# Substitutions in an antibody Fv modelled against a tail assembly chaperone

The starting design was a 235-residue antibody Fv, modelled on a largely helical surface of its target, a tail assembly chaperone. All structures and binding outcomes described here were computed, not measured.

Target sequence: MAKFKLSLAALPDFKLPVKFKLANDQDVEVIFTVKHKKTSELQELLQKEDLSTKELITAIASDWDLEEEFNEENVIEFADLFPASTVALTTAYMQALAGQRVKN

Starting design: VH: QVQLVQSGAEVKKPGASVKVSCKASGYTFTDYYINWMRQAPGQGLEWMGWINPNSGDTTYADKFQGRVTFTLDTSISTAYMELSRLRSDDTAVYYCARTRLFDGMLLFGSDIWGQGTLVTVSS VL: DVVMTQSPLSLPVTLGQPASISCRSSQSLLEHGGDSVFHWYLQKPGQSPQLLIYLGFIRASGVPDRFSGSGSGTDFTLKISRVEAEDVGVYYCMQIFNWIYTFGQGTKLEIK

In silico complex, binder last:
Amino acid sequence: MAKFKLSLAALPDFKLPVKFKLANDQDVEVIFTVKHKKTSELQELLQKEDLSTKELITAIASDWDLEEEFNEENVIEFADLFPASTVALTTAYMQALAGQRVKN
Amino acid sequence: QVQLVQSGAEVKKPGASVKVSCKASGYTFTDYYINWMRQAPGQGLEWMGWINPNSGDTTYADKFQGRVTFTLDTSISTAYMELSRLRSDDTAVYYCARTRLFDGMLLFGSDIWGQGTLVTVSS
Amino acid sequence: DVVMTQSPLSLPVTLGQPASISCRSSQSLLEHGGDSVFHWYLQKPGQSPQLLIYLGFIRASGVPDRFSGSGSGTDFTLKISRVEAEDVGVYYCMQIFNWIYTFGQGTKLEIK
Repeated sequence: MAKFKLSLAALPDFKLPVKFKLANDQDVEVIFTVKHKKTSELQELLQKEDLSTKELITAIASDWDLEEEFNEENVIEFADLFPASTVALTTAYMQALAGQRVKN
Repeated sequence: QVQLVQSGAEVKKPGASVKVSCKASGYTFTDYYINWMRQAPGQGLEWMGWINPNSGDTTYADKFQGRVTFTLDTSISTAYMELSRLRSDDTAVYYCARTRLFDGMLLFGSDIWGQGTLVTVSS
Repeated sequence: DVVMTQSPLSLPVTLGQPASISCRSSQSLLEHGGDSVFHWYLQKPGQSPQLLIYLGFIRASGVPDRFSGSGSGTDFTLKISRVEAEDVGVYYCMQIFNWIYTFGQGTKLEIK
């Protein structure tokens, strides 16, 4: 069994399952590929007064498991269609980073 | 100079109503939700609800539903909380606080709080 | 309804020593769609509450780096690496779930 060794170098992107409800109360899951940000980088990002939903999503994610291409236009459309998704993504991401000191 | 300044202390009798004001300055009033909390003497914080100053949309905590009303006067950047049919256990310090709107989402904490308004309900 | 339970409720600490405050939510954030957030507040004696940590571990502006937050799921922790006199007060955890705010009971930190 390979062990993950802690390094001070930047860590690789990782998969993050994000669950949320549609307006019709249906549960859905989207798997994002997210960047491993430093706490200091997150703090700077979140302190921006003009931070947009698009900017937040593209700053923390690089891909998703939807059929549509992950790009700025489709991220905007996704956030507009699924307003719960941005809270769900951000919450799941912050929880993952808070618990991501050691991974198998 | 971002601040929320609340109206002064009130003394009320049971069955009356109270209206607390919360005047914002130093920021764009419509960029932030206004939350209302209270704290009974010697007790913890209790959330009462929020209002979106763009839409006027409100959410009230179940405990206060039917007794509390949030309103706004955006021309003077002021939010109001009115609590009716007061009881002695409504004696508390009432706080307003802002929470950043982020595409209509509540991702951020309440970073600026009013100074509090003591409401005393006694016969 | 979500219930937030803090531990301990009273925390006497010697100046310069570490302190740790735990908070547990009755509702797992990860099991129910991840549409909730978690924050820490401090209320110093005679003052309004102030935001310390938001989103579980991000320090609010002006908060010293001796404060840190961690946790996931239902369990969250606030740590103070070295307690200073200005840290006295009541610490509250808070969760937002489905647009509803829920505070913990508070933890009173005192210098002994």

Binder residues are marked HC (heavy chain) or LC (light chain), and unmarked residues belong to the target. Numbering runs sequentially along each chain and follows no antibody scheme.

In CDR-H3, HC Arg100 hydrogen-bonded to the target backbone at Leu46, Lys48 and Glu49, while HC Phe102 and HC Asp103 met the region around Thr53. HC Met105, HC Leu107 and HC Phe108 together covered Thr86, Val87, Thr90 and Leu46. CDR-L1 reached Thr91 and Gln95, and CDR-L2 lay across the helices bearing Leu42 and Met94. Each candidate was made from, and compared with, the working design, meaning the best sequence up to that point.

## HC F108P and LC D35Y

The first candidate replaced HC Phe108, which rested on Leu46, and LC Asp35, which grazed Val87. It scored far below the starting design, and no reliable binding pose emerged. Proline may have distorted CDR-H3, or tyrosine may have crowded the interface, but the two effects could not be separated.

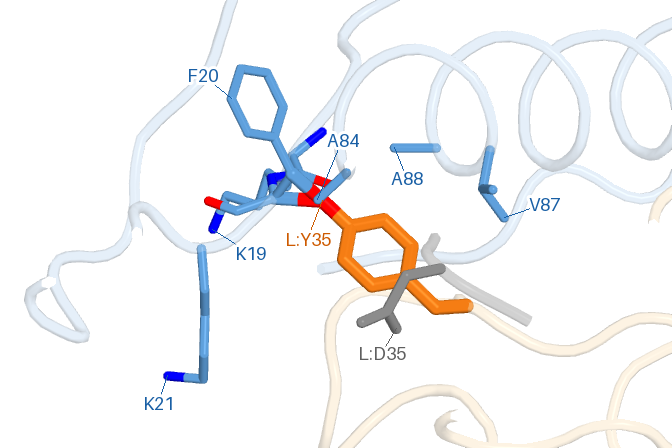
LC D35Y near target Lys19, Phe20, Val87 and Ala88, with the old side chain in gray, the new one in orange and target residues in blue. Here and below, any dashes link polar atoms that lie close in one sampled model; the discussion ignores those that don't recur across predictions.

## LC Y54W/F57P

Framework residue LC Tyr54 lay against Leu46, and LC Phe57 against Leu42, Met94, Leu97 and Ala98. Their joint substitution was predicted to be tolerated but brought no gain, and it was not kept. Tryptophan still met Leu46, whereas proline reached only Met94 and Ala98. LC Ile58 lost Leu42, and LC Leu55 gained Thr90, which may have partly offset the losses.

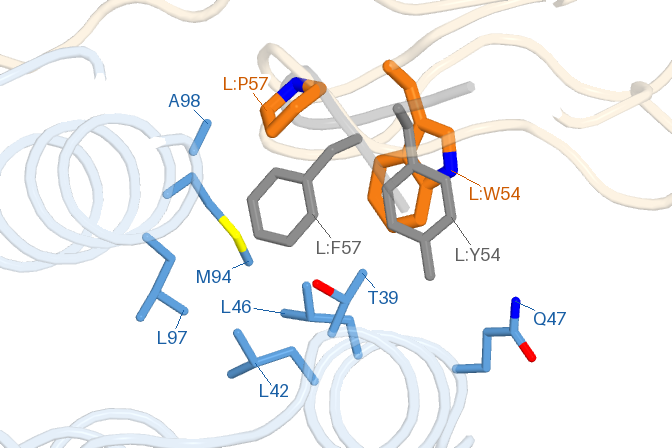
LC Y54W/F57P with target Leu42, Leu46, Met94, Leu97 and Ala98.

## HC R100L and LC G33V

HC Arg100 bonded to the backbone of Leu46, Lys48 and Glu49, while LC Gly33 only brushed Lys19, Phe20 and Ala88. With leucine and valine in their places, the candidate was a poorer predicted binder and could not be placed confidently. Leucine cannot supply arginine's side-chain hydrogen bonds, although losing a flexible glycine may also have mattered.

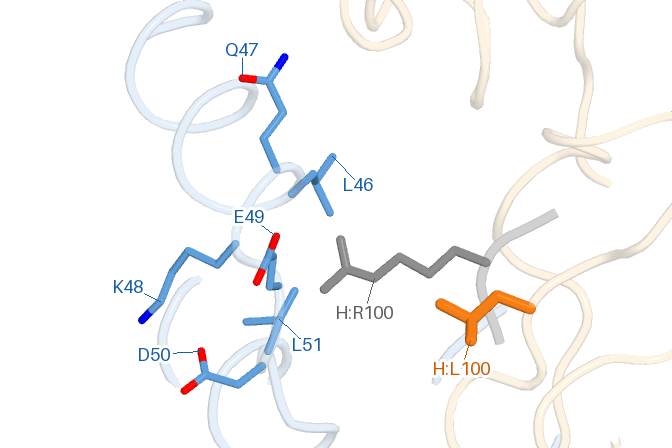
HC R100L beside the target segment from Leu46 to Leu51.

## LC D35P

Proline was substituted for LC Asp35, a CDR-L1 residue in marginal contact with Val87. The candidate scored level with the working design and was not adopted. The proline ring settled against Val87 and Ala88, suggesting that the loop could accept a rigid residue here but drew little benefit from the added packing.

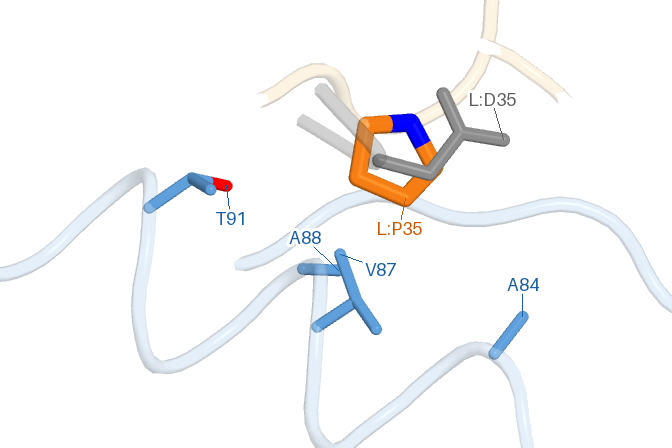
LC D35P with target Ala84, Val87, Ala88 and Thr91.

## LC L29N/I58T

Two aliphatic residues were made polar: LC Leu29, which scarcely reached Gln95, and LC Ile58, which sat on Leu42, Gln43 and Leu46. The pair underperformed in silico, leaving the pose uncertain. Threonine would offer the two target leucines less nonpolar surface, but this candidate could not assign the loss to either substitution.

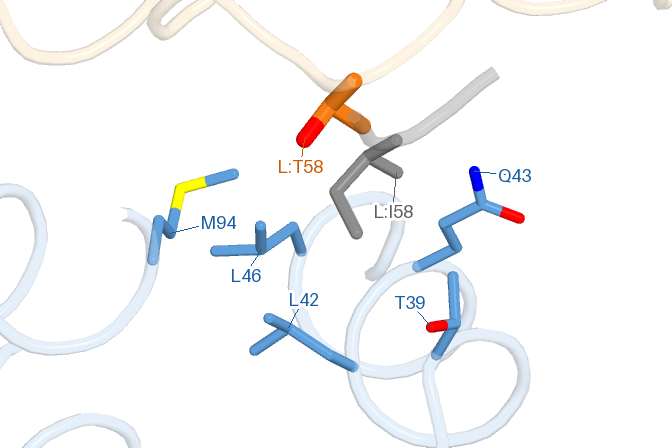
LC I58T facing target Leu42, Gln43, Leu46 and Met94.

## LC S36L

LC Ser36, whose backbone hydrogen-bonded to Thr91, was changed to leucine. The score was essentially unchanged, and serine was retained. Leucine made only glancing contact with Thr91 and the bond was absent, so that interaction appeared dispensable in this setting.

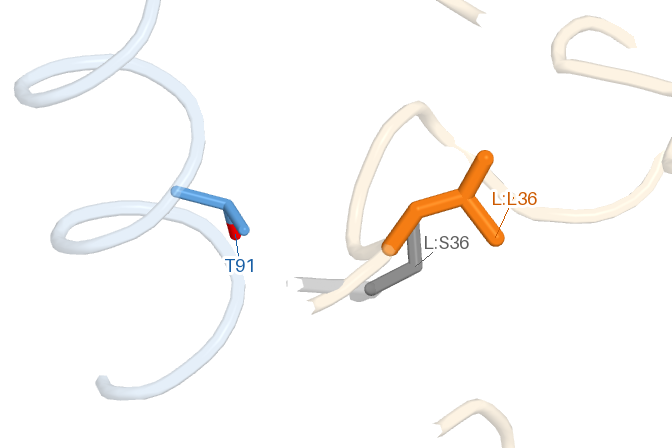
LC S36L next to target Thr91.

## LC S61T

In CDR-L2, threonine replaced LC Ser61, which lay just within reach of Gln47. The substitution was predicted to be neutral and was not carried forward. Threonine formed a hydrogen bond to Gln47, while LC Phe57 lost Leu97 and LC Ile58 lost Leu42. The polar gain and the nonpolar losses may have cancelled.

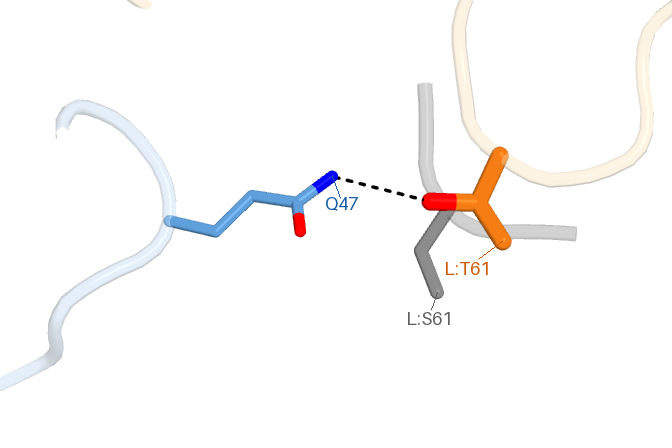
LC S61T next to target Gln47.

## HC R100Y

This candidate changed only HC Arg100, the partner of the backbone at Leu46, Lys48 and Glu49. It was far inferior by the score and yielded no dependable pose. Arginine's flexible, positively charged side chain can donate hydrogen bonds to several carbonyls where a helix gives way to a loop. Tyrosine, with one hydroxyl on a rigid ring, probably could not reproduce that arrangement.

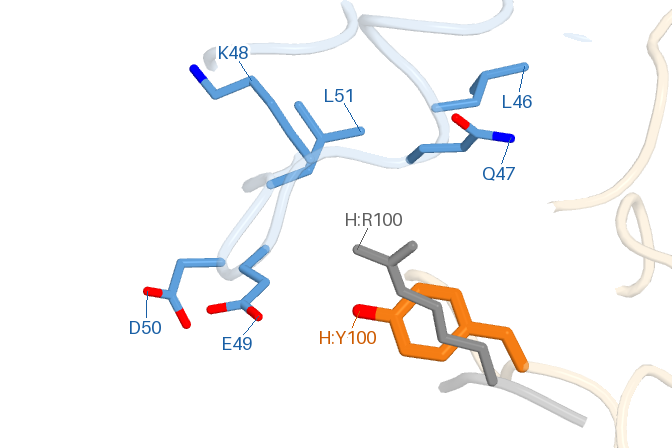
HC R100Y with target Leu46, Lys48, Glu49 and their neighbours.

## HC F102H and LC I58T

Histidine replaced HC Phe102, which covered Leu51, Ser52, Thr53 and Leu56, and threonine replaced LC Ile58 over Leu42, Gln43 and Leu46. The combination was predicted to be severely damaging, and the complex could not be modelled with confidence. Both substitutions put polar groups at leucine-bearing patches, a plausible cause, though their separate shares were unknown.

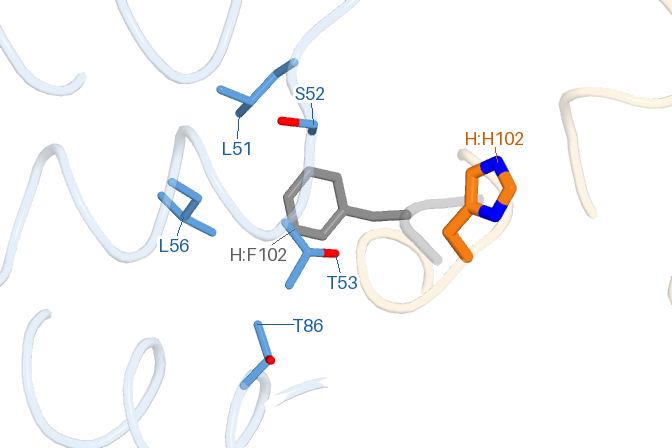
HC F102H, laid onto the earlier design's pose, with target Leu51, Ser52, Thr53 and Leu56.

## LC R59H

LC Arg59 was hydrogen-bonded through its backbone to Gln43. Histidine at this position scored about the same, so the working design stood. The bond persisted, as might be expected of an interaction made by the main chain.

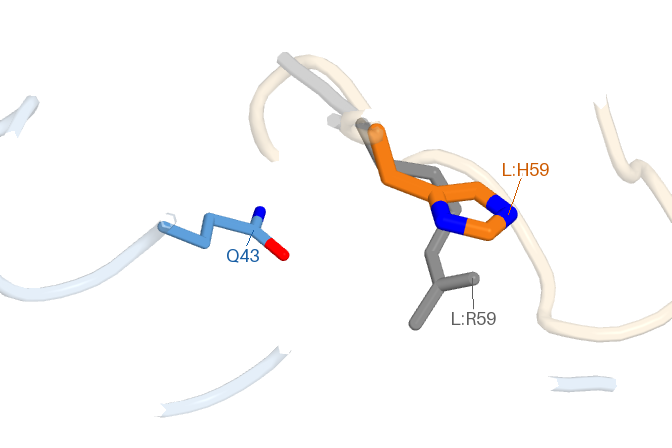
LC R59H beside target Gln43.

## HC R100G and LC Y54L

HC Arg100, bonded to the target backbone around Lys48, was reduced to glycine, and LC Tyr54, in contact with Leu46, became leucine. The result was a much poorer predicted binder with no trustworthy pose. Removing the arginine side chain was a likely cause, in line with the other candidates lacking it, but a contribution from LC Y54L could not be excluded.

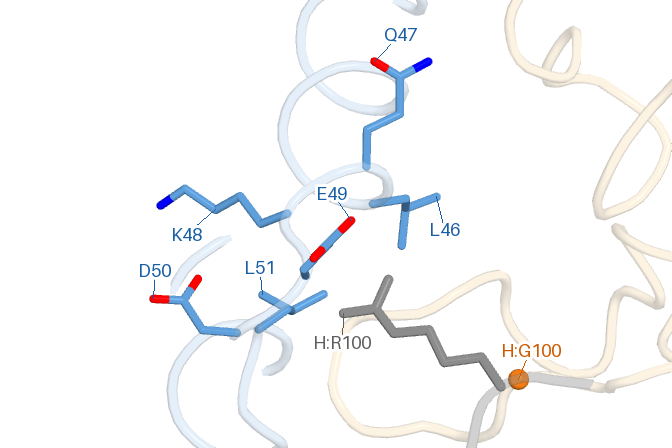
HC R100G, superposed on the earlier design's pose, with target Leu46 through Leu51.

## LC L29N

LC Leu29, which made only slight contact with Gln95, was this time changed to asparagine alone. The candidate scored below the working design, and its placement was uncertain. So slight a contact did not explain the loss; the leucine may instead have supported the shape of CDR-L1. This substitution could by itself have accounted for the earlier LC L29N/I58T result.

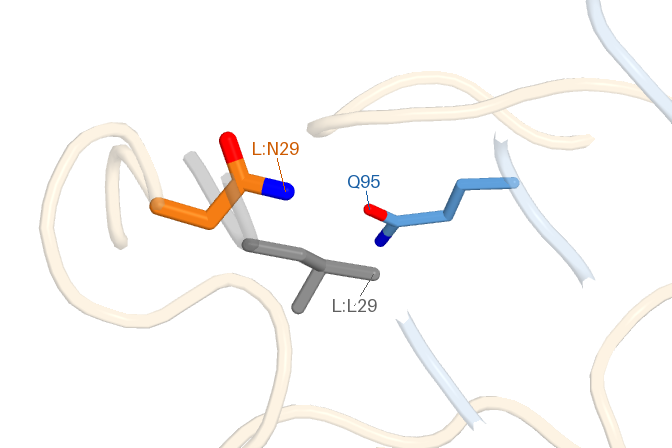
LC L29N near target Gln95.

## LC F57L

Leucine was substituted for LC Phe57, whose ring spanned Leu42, Met94, Leu97 and Ala98. This candidate was far superior by the score and became the working design. Leucine kept Met94, Leu97 and Ala98 but gave up Leu42, and framework residue LC Ser72 came against Gln95. A smaller side chain that still reached Leu97, as proline had not, may have let the light chain sit more snugly on this helix.

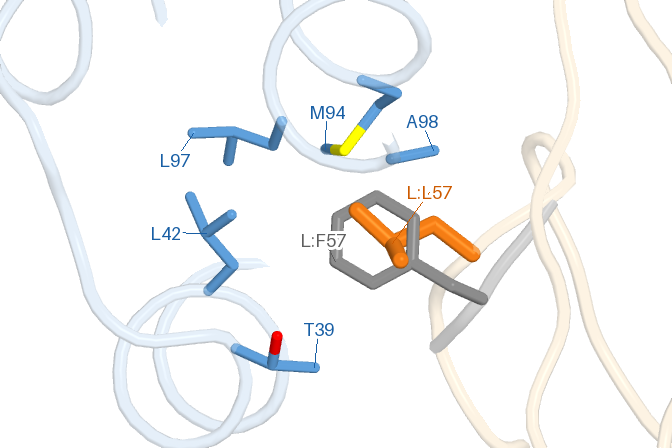
LC F57L with target Leu42, Met94, Leu97 and Ala98.

## LC I58A

In the new working design, LC Ile58 contacted Leu42, Gln43, Leu46 and Met94. Shortening it to alanine was predicted to be highly damaging. Alanine only skimmed Gln43, Leu46 and Met94, and other light-chain contacts with Thr91, Gln95 and Leu97 were lost, although CDR-H3 gained packing at Pro83 and Thr86. The isoleucine probably filled the space between two target helices and steadied the light chain there.

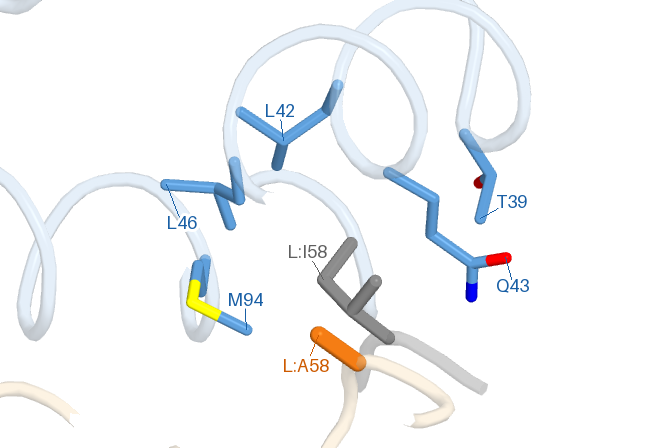
LC I58A with target Leu42, Gln43, Leu46 and Met94.

## HC M105I and LC G56I

Isoleucine replaced both HC Met105, then resting on Val87, and LC Gly56, which had no consistent target contact. The candidate greatly outperformed the working design in silico, and both substitutions were carried forward. HC Ile105 met Thr86 and Val87, while LC Ile56 met Met94 and Gln95. Nearby, LC Leu29 gained Thr91, LC Leu55 gained Leu46 and LC Leu57 gained Thr39, whereas LC Phe76 lost Gln95. Broader nonpolar coverage of the helices was the likely benefit, but neither substitution was tested alone.

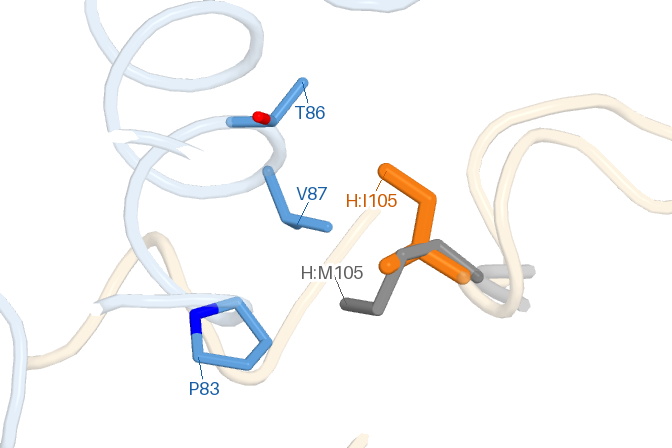
HC M105I with target Pro83, Thr86 and Val87.

## HC F108I

HC Phe108, which leaned on Leu46, was exchanged for isoleucine. The candidate was inferior by the score and was set aside. Isoleucine preserved the Leu46 contact, yet HC Phe102 came away from Ser52, Thr53 and Leu56. The aromatic ring may therefore have braced CDR-H3 so that another part of the loop could reach the target.

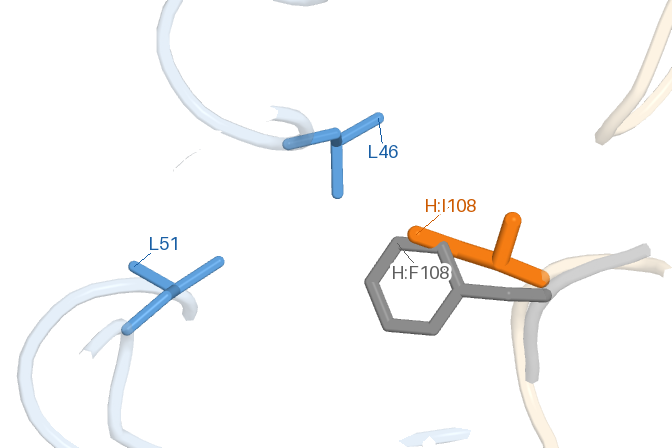
HC F108I beside target Leu46 and Leu51.

## HC L107P

Proline took the place of HC Leu107, which lay against Thr90. This candidate scored far below the working design. Proline made no lasting target contact, and HC Leu106 engaged Val87 and Thr90 instead. HC Arg100 lost its bond to the Glu49 backbone, and LC Leu55 lost Leu46 and Thr90. The spread of changes suggested that proline's restricted backbone had rearranged the loop.

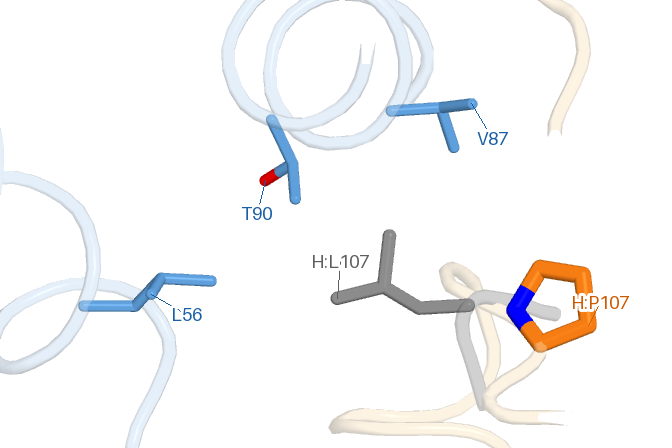
HC L107P with target Leu56, Val87 and Thr90.

## HC Y33L/F102L

Leucine replaced HC Tyr33, a CDR-H1 residue without stable target contact, and HC Phe102, which covered Leu51, Ser52, Thr53 and Leu56. The candidate was a better predicted binder and was adopted. HC Leu102 kept the same partners, HC Leu33 still made no stable contact, and HC Ile105 lost Val87. These contacts did not explain the gain, which could have come from either substitution, but they indicated that this patch did not require an aromatic ring.

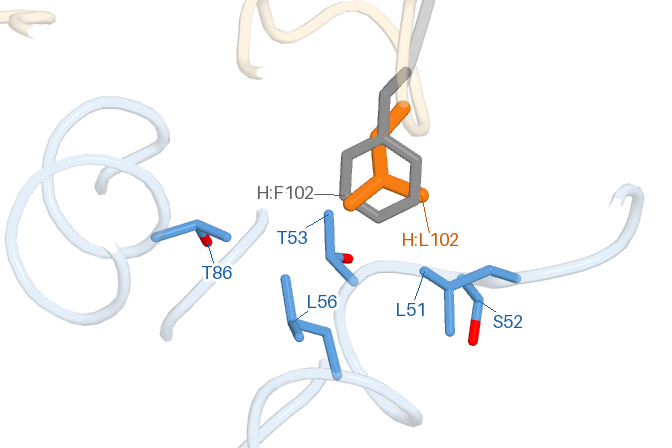
HC F102L with target Leu51, Ser52, Thr53 and Leu56.

## The resulting design

The best design in the series combined HC Y33L/F102L/M105I with LC G56I/F57L. It scored far above the starting design, and its interface was predicted with confidence.

Final design: VH: QVQLVQSGAEVKKPGASVKVSCKASGYTFTDYLINWMRQAPGQGLEWMGWINPNSGDTTYADKFQGRVTFTLDTSISTAYMELSRLRSDDTAVYYCARTRLLDGILLFGSDIWGQGTLVTVSS VL: DVVMTQSPLSLPVTLGQPASISCRSSQSLLEHGGDSVFHWYLQKPGQSPQLLIYLILIRASGVPDRFSGSGSGTDFTLKISRVEAEDVGVYYCMQIFNWIYTFGQGTKLEIK

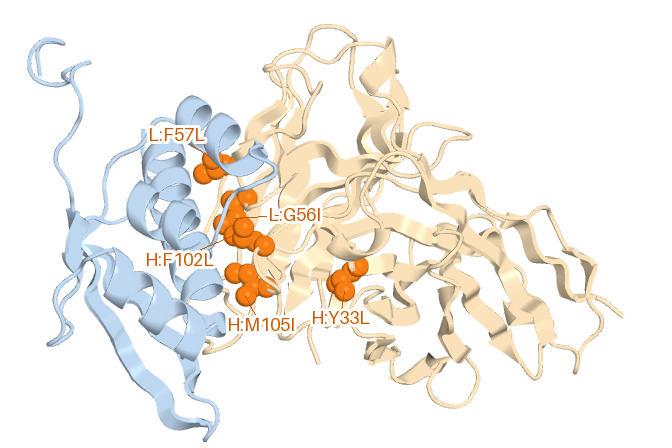
The whole final complex, with the target in pale blue, the binder in pale orange and side chains that differ from the start as orange spheres.

## What the predictions favor at this site

The predictions favored a run of aliphatic side chains in CDR-L2, from LC Leu55 to LC Ile58, laid across target Leu42, Leu46, Met94, Leu97 and Ala98. Single substitutions gave the clearest evidence: leucine was much preferred to phenylalanine at LC 57, and isoleucine to alanine at LC 58. Isoleucine at LC 56 was supported only together with isoleucine at HC 105.

In CDR-H3, the preferred pattern was arginine at HC 100, bonding to the target backbone at Leu46 and Lys48, accompanied by nonpolar packing. The best design placed HC Leu102 against Leu51 and Leu56, HC Ile105 against Pro83 and Thr86, HC Leu107 against Val87 and Thr90, and HC Phe108 against Leu46. HC Asp103 bonded to Thr53 but was never varied.

Changes such as LC D35P, LC S36L, LC R59H and LC S61T made little predicted difference, even when they added a contact. The predictions argued against replacing HC Arg100, putting proline at HC 107, giving up the ring at HC 108, shortening LC Ile58 or placing a polar residue such as asparagine at LC 29.